Picture a glutamate on a protein strand, its negative charge sitting near a greasy patch of leucine, valine and isoleucine. That is our site on ubiquitin-related modifier 1 homolog, and our binder is a nanobody. All the structures and binding effects ahead are computed, and none is measured.

Here is the target: MNSELEITLNFSGGAELLFGKIKLHTVKLPSQETWCMKKLLVWIKENLLKERPELFLQGGTVRPGILVLVNNADWELVGQLDYNLQNKDEIVFISTLHGG

And here is the starting nanobody, numbered sequentially along its chain: QVQLVESGGGLVQAGDSLRLSCAASGRFFRYFSMGWFRQALGKEREFVAVIEGIGGSTYYTDSVKGRFTISRDNAKNTVYLQMNSLKPEDTAVYYCARARGDIDSDSVDESDYRYWGQGTQVTVSS

Predicted complex (target, then binder):
């Protein structure tokens, strides 16, 4: 079996509309390299995002008003873009600007 | 760490009603789908109902539609299952579960739920 990081991504609060209305995604990433959140955001844009990338990403990070949770903690607590993914991580993106 | 504690189970007669409650810990409760599952003796755990965190859409397994109502109170971090017209077939341990995120309301797969309560027994005598 190939060694892979398995992570879950959840998009909600309207963010899922940018991803074909699919909220929960299980993805597998090659584990030969370190994956940080910044690299994951690029991967999400290239592999999952269906439309309107400016509504998800701005300036190399999530658009203002998107809440990012890593394993039930605000990503601010774990280093934001510099957070290194771990196997079985659960990442949640919630759009909150439109009545939350 | 998310903790879920169910309450409200008991012994009732067929036709009675019960309301189950599930108190959840954590600041982000309102953003996550919550579900109820049940496990009868000698059977696999089965989906009962789910309520979305955002939007509040609900979905029920066919055998409980029209009799059970799932609801939530985000101010109290609590999800409820109102069970009306109970039947002996509803006898089970009922589990509250929190999903890995806000998921589609028709998601019945146990693997979409990360955190589980200890369960509360509901027994419906004929």
């Amino acid at each position: 079996m190939n060694s892979e990081l398995e992570i879950t991504l959840n998009f909600s609060g309207g963010a899922e509309l940018l991803f074909g209305k699919i909220k929960l995604h299980t993805v597998k990433l090659p584990s030969q390299e370190t994956w940080c959140m910044k690299k994951l955001l690029v991967w999400i844009k290239e592999n999952l995002l269906k439309e309107r990338p400016e509504l998800f990403l701005q300036g190399g990070t999530v658009r203002p008003g998107i809440l990012v949770l890593v394993n039930n903690a605000d990503w601010e607590l774990v280093g934001q873009l510099d957070y290194n993914l771990q196997n079985k991580d659960e990442i949640v993106f919630i759009s909150t600007l439109h009545g939350g | 760490q998310v903790q879920l504690v169910e309450s409200g189970g008991g012994l009732v007669q067929a036709g009675d009603s019960l309301r189950l409650s599930c108190a959840a810990s954590g600041r982000f409760f309102r953003y996550f789908s919550m579900g109820w599952f049940r496990q009868a003796l000698g059977k696999e755990r089965e989906f009962v109902a789910v309520i979305e965190g955002i939007g509040g859409s609900t979905y029920y397994t066919d055998s409980v539609k029209g009799r059970f109502t799932i609801s939530r109170d985000n101010a109290k971090n609590t999800v409820y299952l109102q069970m009306n017209s109970l039947k002996p077939e509803d006898t089970a341990v009922y589990y509250c579960a929190r999903a890995r995120g806000d998921i589609d309301s028709d998601s019945v797969d146990e693997s979409d739920y990360r955190y589980w309560g200890q369960g509360t027994q509901v027994t419906v005598s004929s």

That glutamate is the target's E90, salt-bridged by R100 and R114 of the binder's CDR3 loop. From CDR1, F28, Y31 and F32 cover the target's L67, L69, V92 and I94. From CDR2, E52 pairs with target K23, while I54 rests on target S12 and G13. Every mutation is in the binder, and each round builds on the current lead, initially this design.

## Round 1: F32 and Y115

We begin with F32→I + Y115→F, which ranks far lower. In the current lead, CDR1's F32 lies against target L69 and V92, and CDR3's Y115 grazes target N72. The variant has no reliable placement, and we cannot tell whether the lost ring or the lost hydroxyl is responsible.

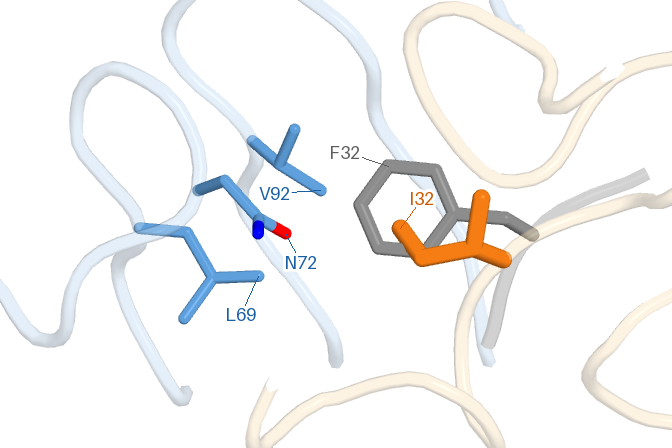
F32→I beside target L69, N72 and V92, with the old side chain gray, the new one orange and target residues blue. Each close-up shows one of several predicted models, with close polar atoms joined by dashes; the text follows the consensus of the predictions, so the two can differ.

## Round 2: F28 and F29

F28→Y + F29→L, both in CDR1, also scores far below the start. F28 covers target L67 and L69, whereas F29 has no lasting contact. A hydroxyl may suit those leucines poorly, or F29 may support the loop, but the variant's position is too uncertain to say.

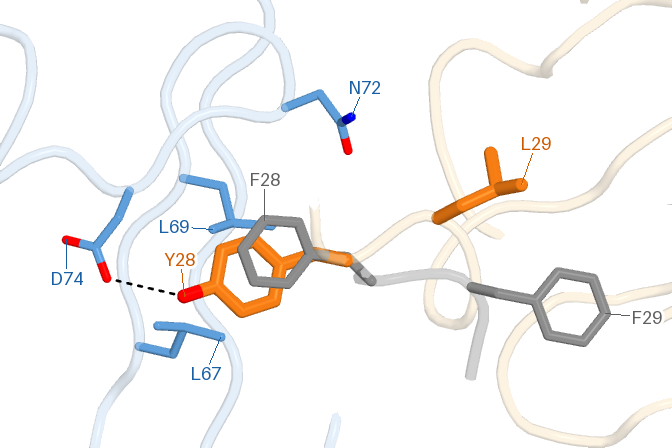
F28→Y + F29→L near target L67, L69, N72 and D74.

## Round 3: F28 and R100

With F28→Q + R100→N, the modelled interaction gets much weaker. Polar amides replace both the ring on the target's leucines and the arginine that lies along target T8 and pairs with E90. No convincing complex emerges, and either mutation could be the cause.

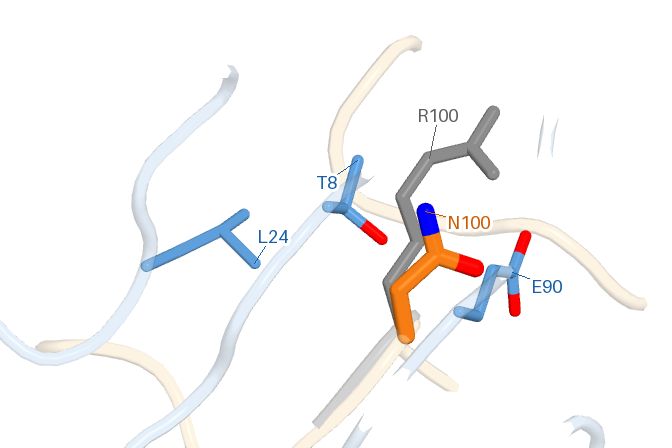
R100→N, laid onto the earlier design's pose, with target T8, L24 and E90.

## Round 4: G101

G101→S ranks far lower. This CDR3 glycine only brushes target N10, yet with serine the nanobody finds no dependable pose. Perhaps the loop needs glycine's backbone freedom, or has no room for a side chain.

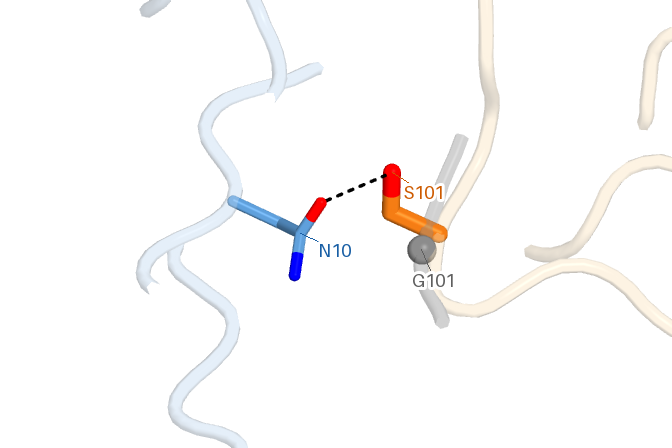
G101→S next to target N10.

## Round 5: I103

I103→L scores above the start and becomes the current lead. In CDR3, isoleucine presses against target L24, while leucine only skims K23 and L24. The contacts do not explain the gain, though moving the branch away from the backbone may ease the loop's shape.

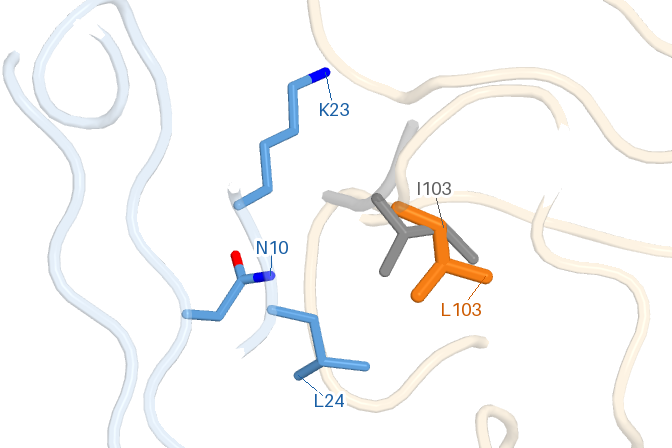
I103→L among target N10, K23 and L24.

## Round 6: G101 and L103

G101→R + L103→Y ranks far below the current lead. Bulkier side chains replace light touches on target N10, K23 and L24, and the binder no longer docks convincingly. Crowding is plausible, though we cannot assign it to either mutation.

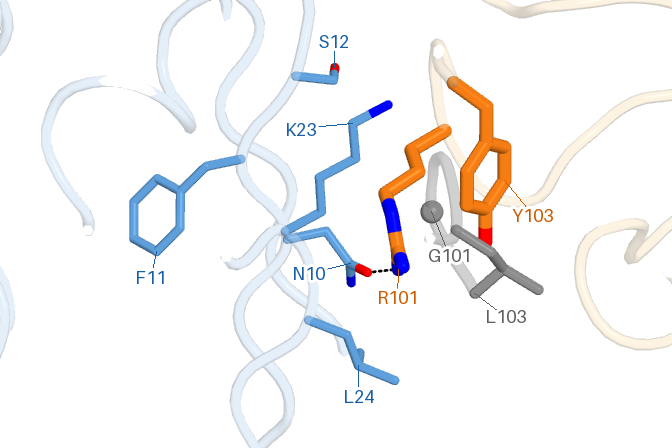
G101→R + L103→Y with target N10, F11, S12, K23 and L24.

## Round 7: R114

R114→Y makes the modelled interaction much weaker. Arginine both lies against target E90 and forms a salt bridge with it. Tyrosine offers no positive charge and yields no trustworthy pose, suggesting that this pairing helps anchor CDR3.

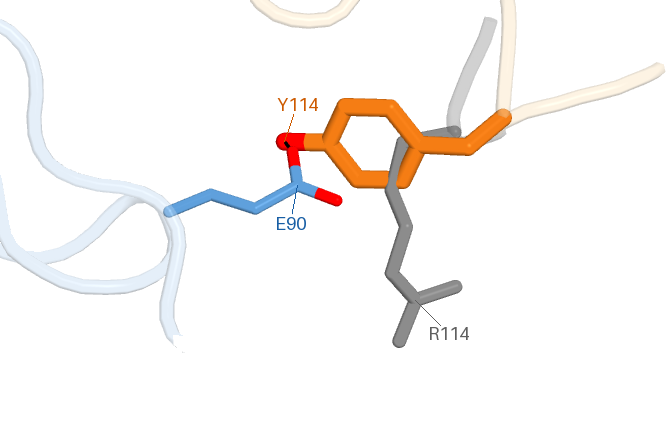
R114→Y opposite target E90.

## Round 8: D104 and D112

D104→N + D112→N ranks higher, and we carry both CDR3 mutations forward. Position 104 grazes target K21 and K23 before and after, while position 112 goes from skimming target L24 to packing against it. A neutral amide may sit more comfortably by that leucine than a charge does, but neither mutation is tested alone.

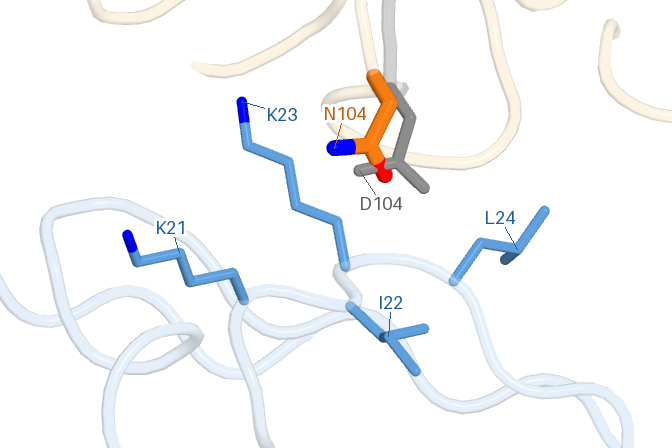
D104→N beside target K21, I22, K23 and L24.

## Round 9: Y31

Y31→L scores below the current lead. Tyrosine spans target L67 and I94, whereas leucine holds only I94. Elsewhere, the binder's N104 gains a hydrogen bond to the backbone of target K21, which apparently cannot make up for the shorter reach.

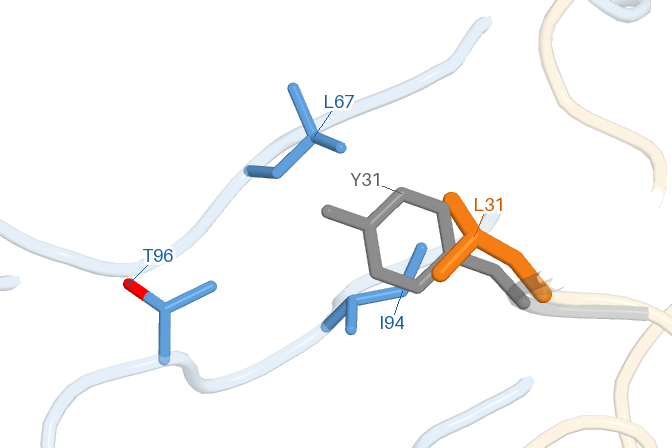
Y31→L over target L67, I94 and T96.

## Round 10: D102 and L103

For D102→E + L103→E, the modelled interaction gets far weaker. In CDR3, D102 makes a backbone hydrogen bond with target N10 and a salt bridge with K23, and L103 lightly touches K23 and L24. The variant cannot be placed with confidence. The longer acid at 102 may misfit, or the new charge at 103 may be unwelcome beside a leucine.

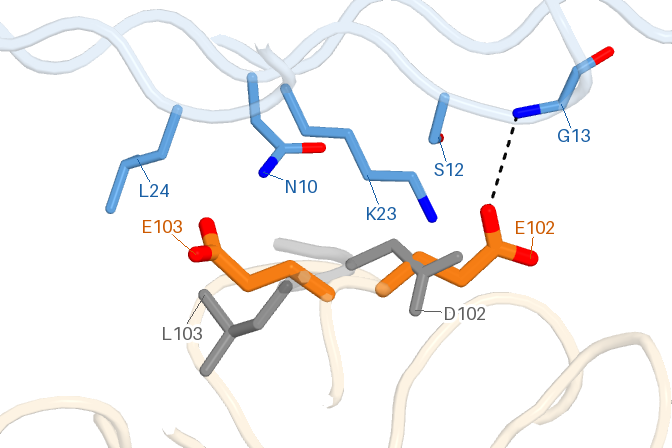
D102→E + L103→E with target N10, S12, G13, K23 and L24.

## Round 11: F32 and R98

F32→L + R98→N ranks far lower. We remove the ring on target L69 and V92, and shorten the CDR3 residue that hydrogen-bonds to target N72. No settled pose results. As in round 1, F32 changes with a partner, so its own importance stays uncertain.

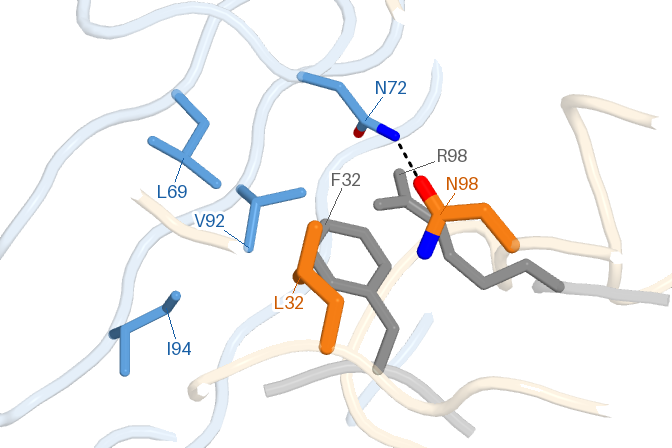
F32→L + R98→N near target L69, N72, V92 and I94.

## Round 12: F28

F28→T scores far below the current lead, where phenylalanine now rests on target L69 and N72. Threonine keeps L69 and trades the packing on N72 for a hydrogen bond. That bond seems a poor substitute for a broad nonpolar ring.

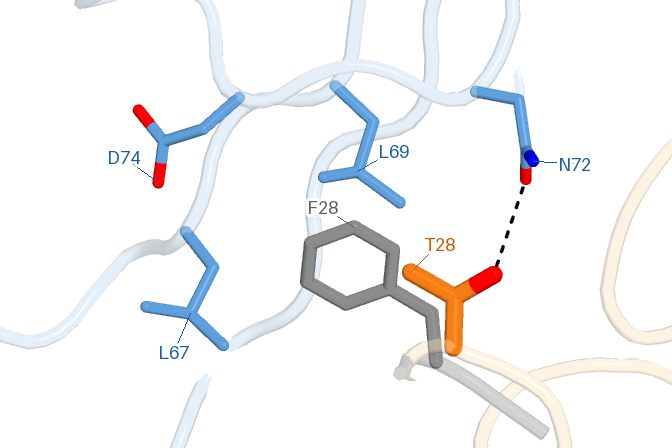
F28→T with target L67, L69, N72 and D74.

## Round 13: L103

L103→Y, this time alone, ranks far lower. Leucine skims target K23 and L24, while tyrosine skims N10 and K23. The binder's D102 swaps its salt bridge with K23 for a backbone hydrogen bond, and its N112 no longer packs against L24. The larger ring appears to unsettle its neighbours.

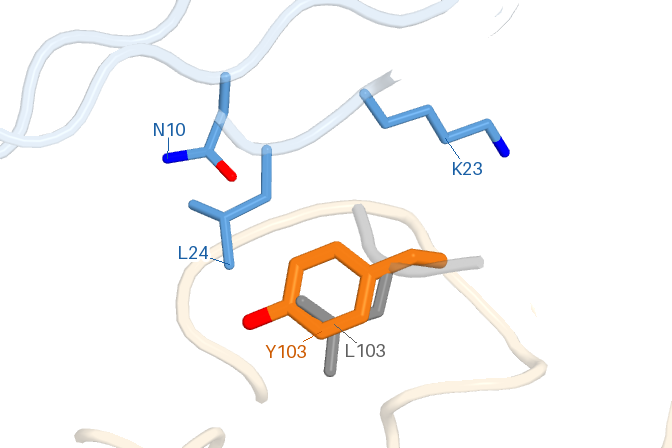
L103→Y among target N10, K23 and L24.

## Round 14: R100

With R100→L, the modelled interaction gets stronger, and we have a new current lead. Leucine gives up arginine's salt bridge to target E90, but still lies against that residue and adds target L24. Elsewhere, the binder's framework V2 meets target N72, Y115 hydrogen-bonds to N72, and N104 hydrogen-bonds to the backbone of target K21. With R114 still pairing with E90, nonpolar packing seems worth more here than charge.

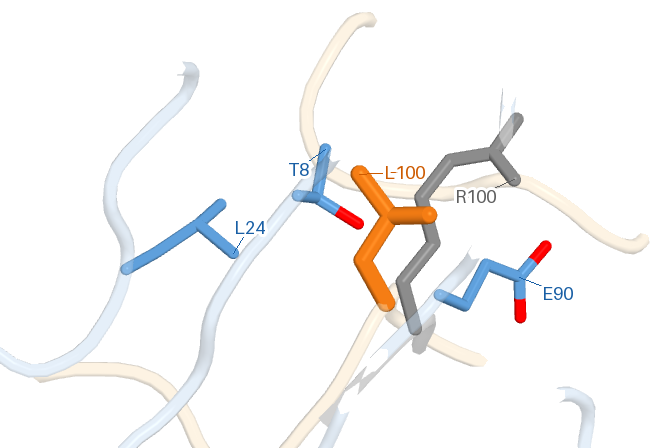
R100→L with target T8, L24 and E90.

## Round 15: R114

R114→H ranks lower. Histidine hydrogen-bonds to target E90 but loses arginine's packing and salt bridge. Together with the tyrosine result, this points to a need for a long, positively charged side chain.

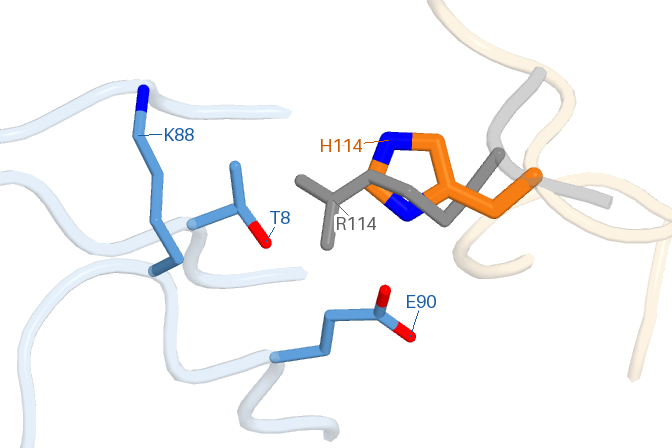
R114→H near target T8, K88 and E90.

## Round 16: Y31

Y31→N scores far below the current lead. Like leucine earlier, asparagine keeps target I94 and loses L67. Its polarity may explain the steeper drop on this greasy patch, although the two start from different leads.

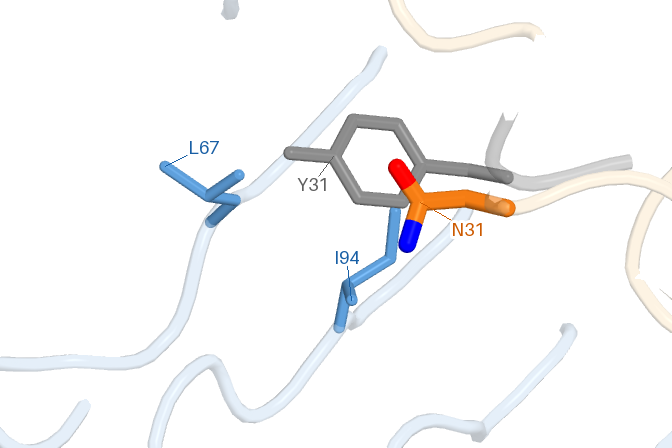
Y31→N over target L67 and I94.

## Round 17: G101

G101→A makes the modelled interaction much weaker. Alanine presses on target N10, which glycine only brushes, but the binder's L100 and L103 both stop packing on target L24, and L103 loses a backbone hydrogen bond to target K23. Even a methyl group seems to displace the loop, consistent with the serine and arginine variants.

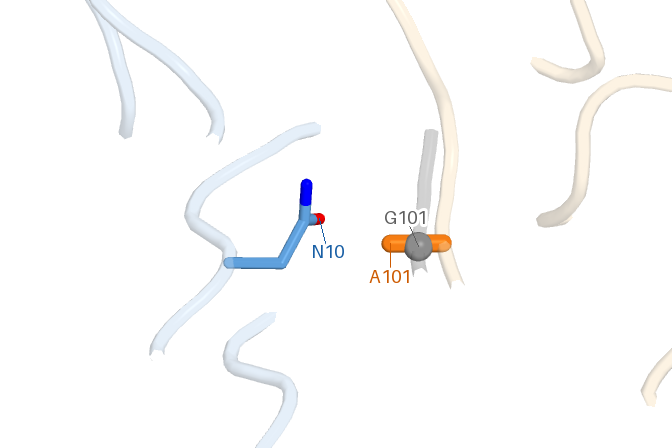
G101→A next to target N10.

## What the target wants

The best design overall comes from round 14 and carries R100→L + I103→L + D104→N + D112→N. It ranks far higher than the start, with a confidently predicted interface.

Here is its sequence: QVQLVESGGGLVQAGDSLRLSCAASGRFFRYFSMGWFRQALGKEREFVAVIEGIGGSTYYTDSVKGRFTISRDNAKNTVYLQMNSLKPEDTAVYYCARALGDLNSDSVDESNYRYWGQGTQVTVSS

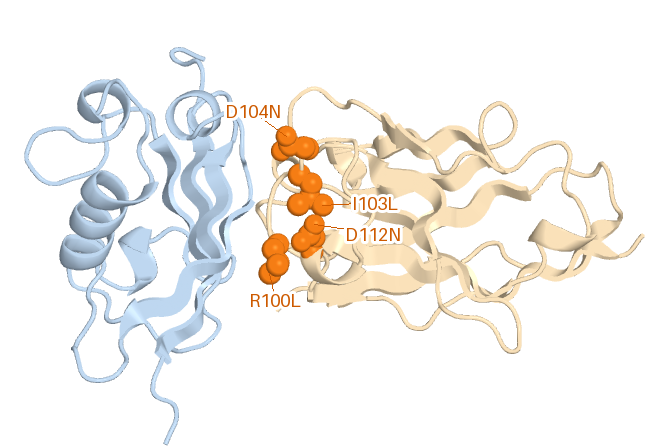
The whole final complex, with the target pale blue, the binder pale orange and side chains that differ from the start as orange spheres.

Over the target's L67, L69, V92 and I94, the predictions favor CDR1's aromatic rings. Smaller replacements at binder positions 28 and 31 score below them, while the case for F32 rests on its contacts and on paired mutations.

At target E90, they favor arginine at binder position 114, supported in the final model by R98 and Y115, which also hydrogen-bond to target N72. Around target L24, they favor leucines at 100 and 103, with neutral N112 adopted alongside N104, which reaches the backbone of target K21. The binder's E52 and D102 supply acids for target K23, and I54 covers target S12 and G13, though none of these is tested alone.

Finally, the predictions argue against any side chain at 101, a bulky ring at 103, and giving up arginine at 114 or the rings of CDR1 for a hydrogen bond or a smaller residue.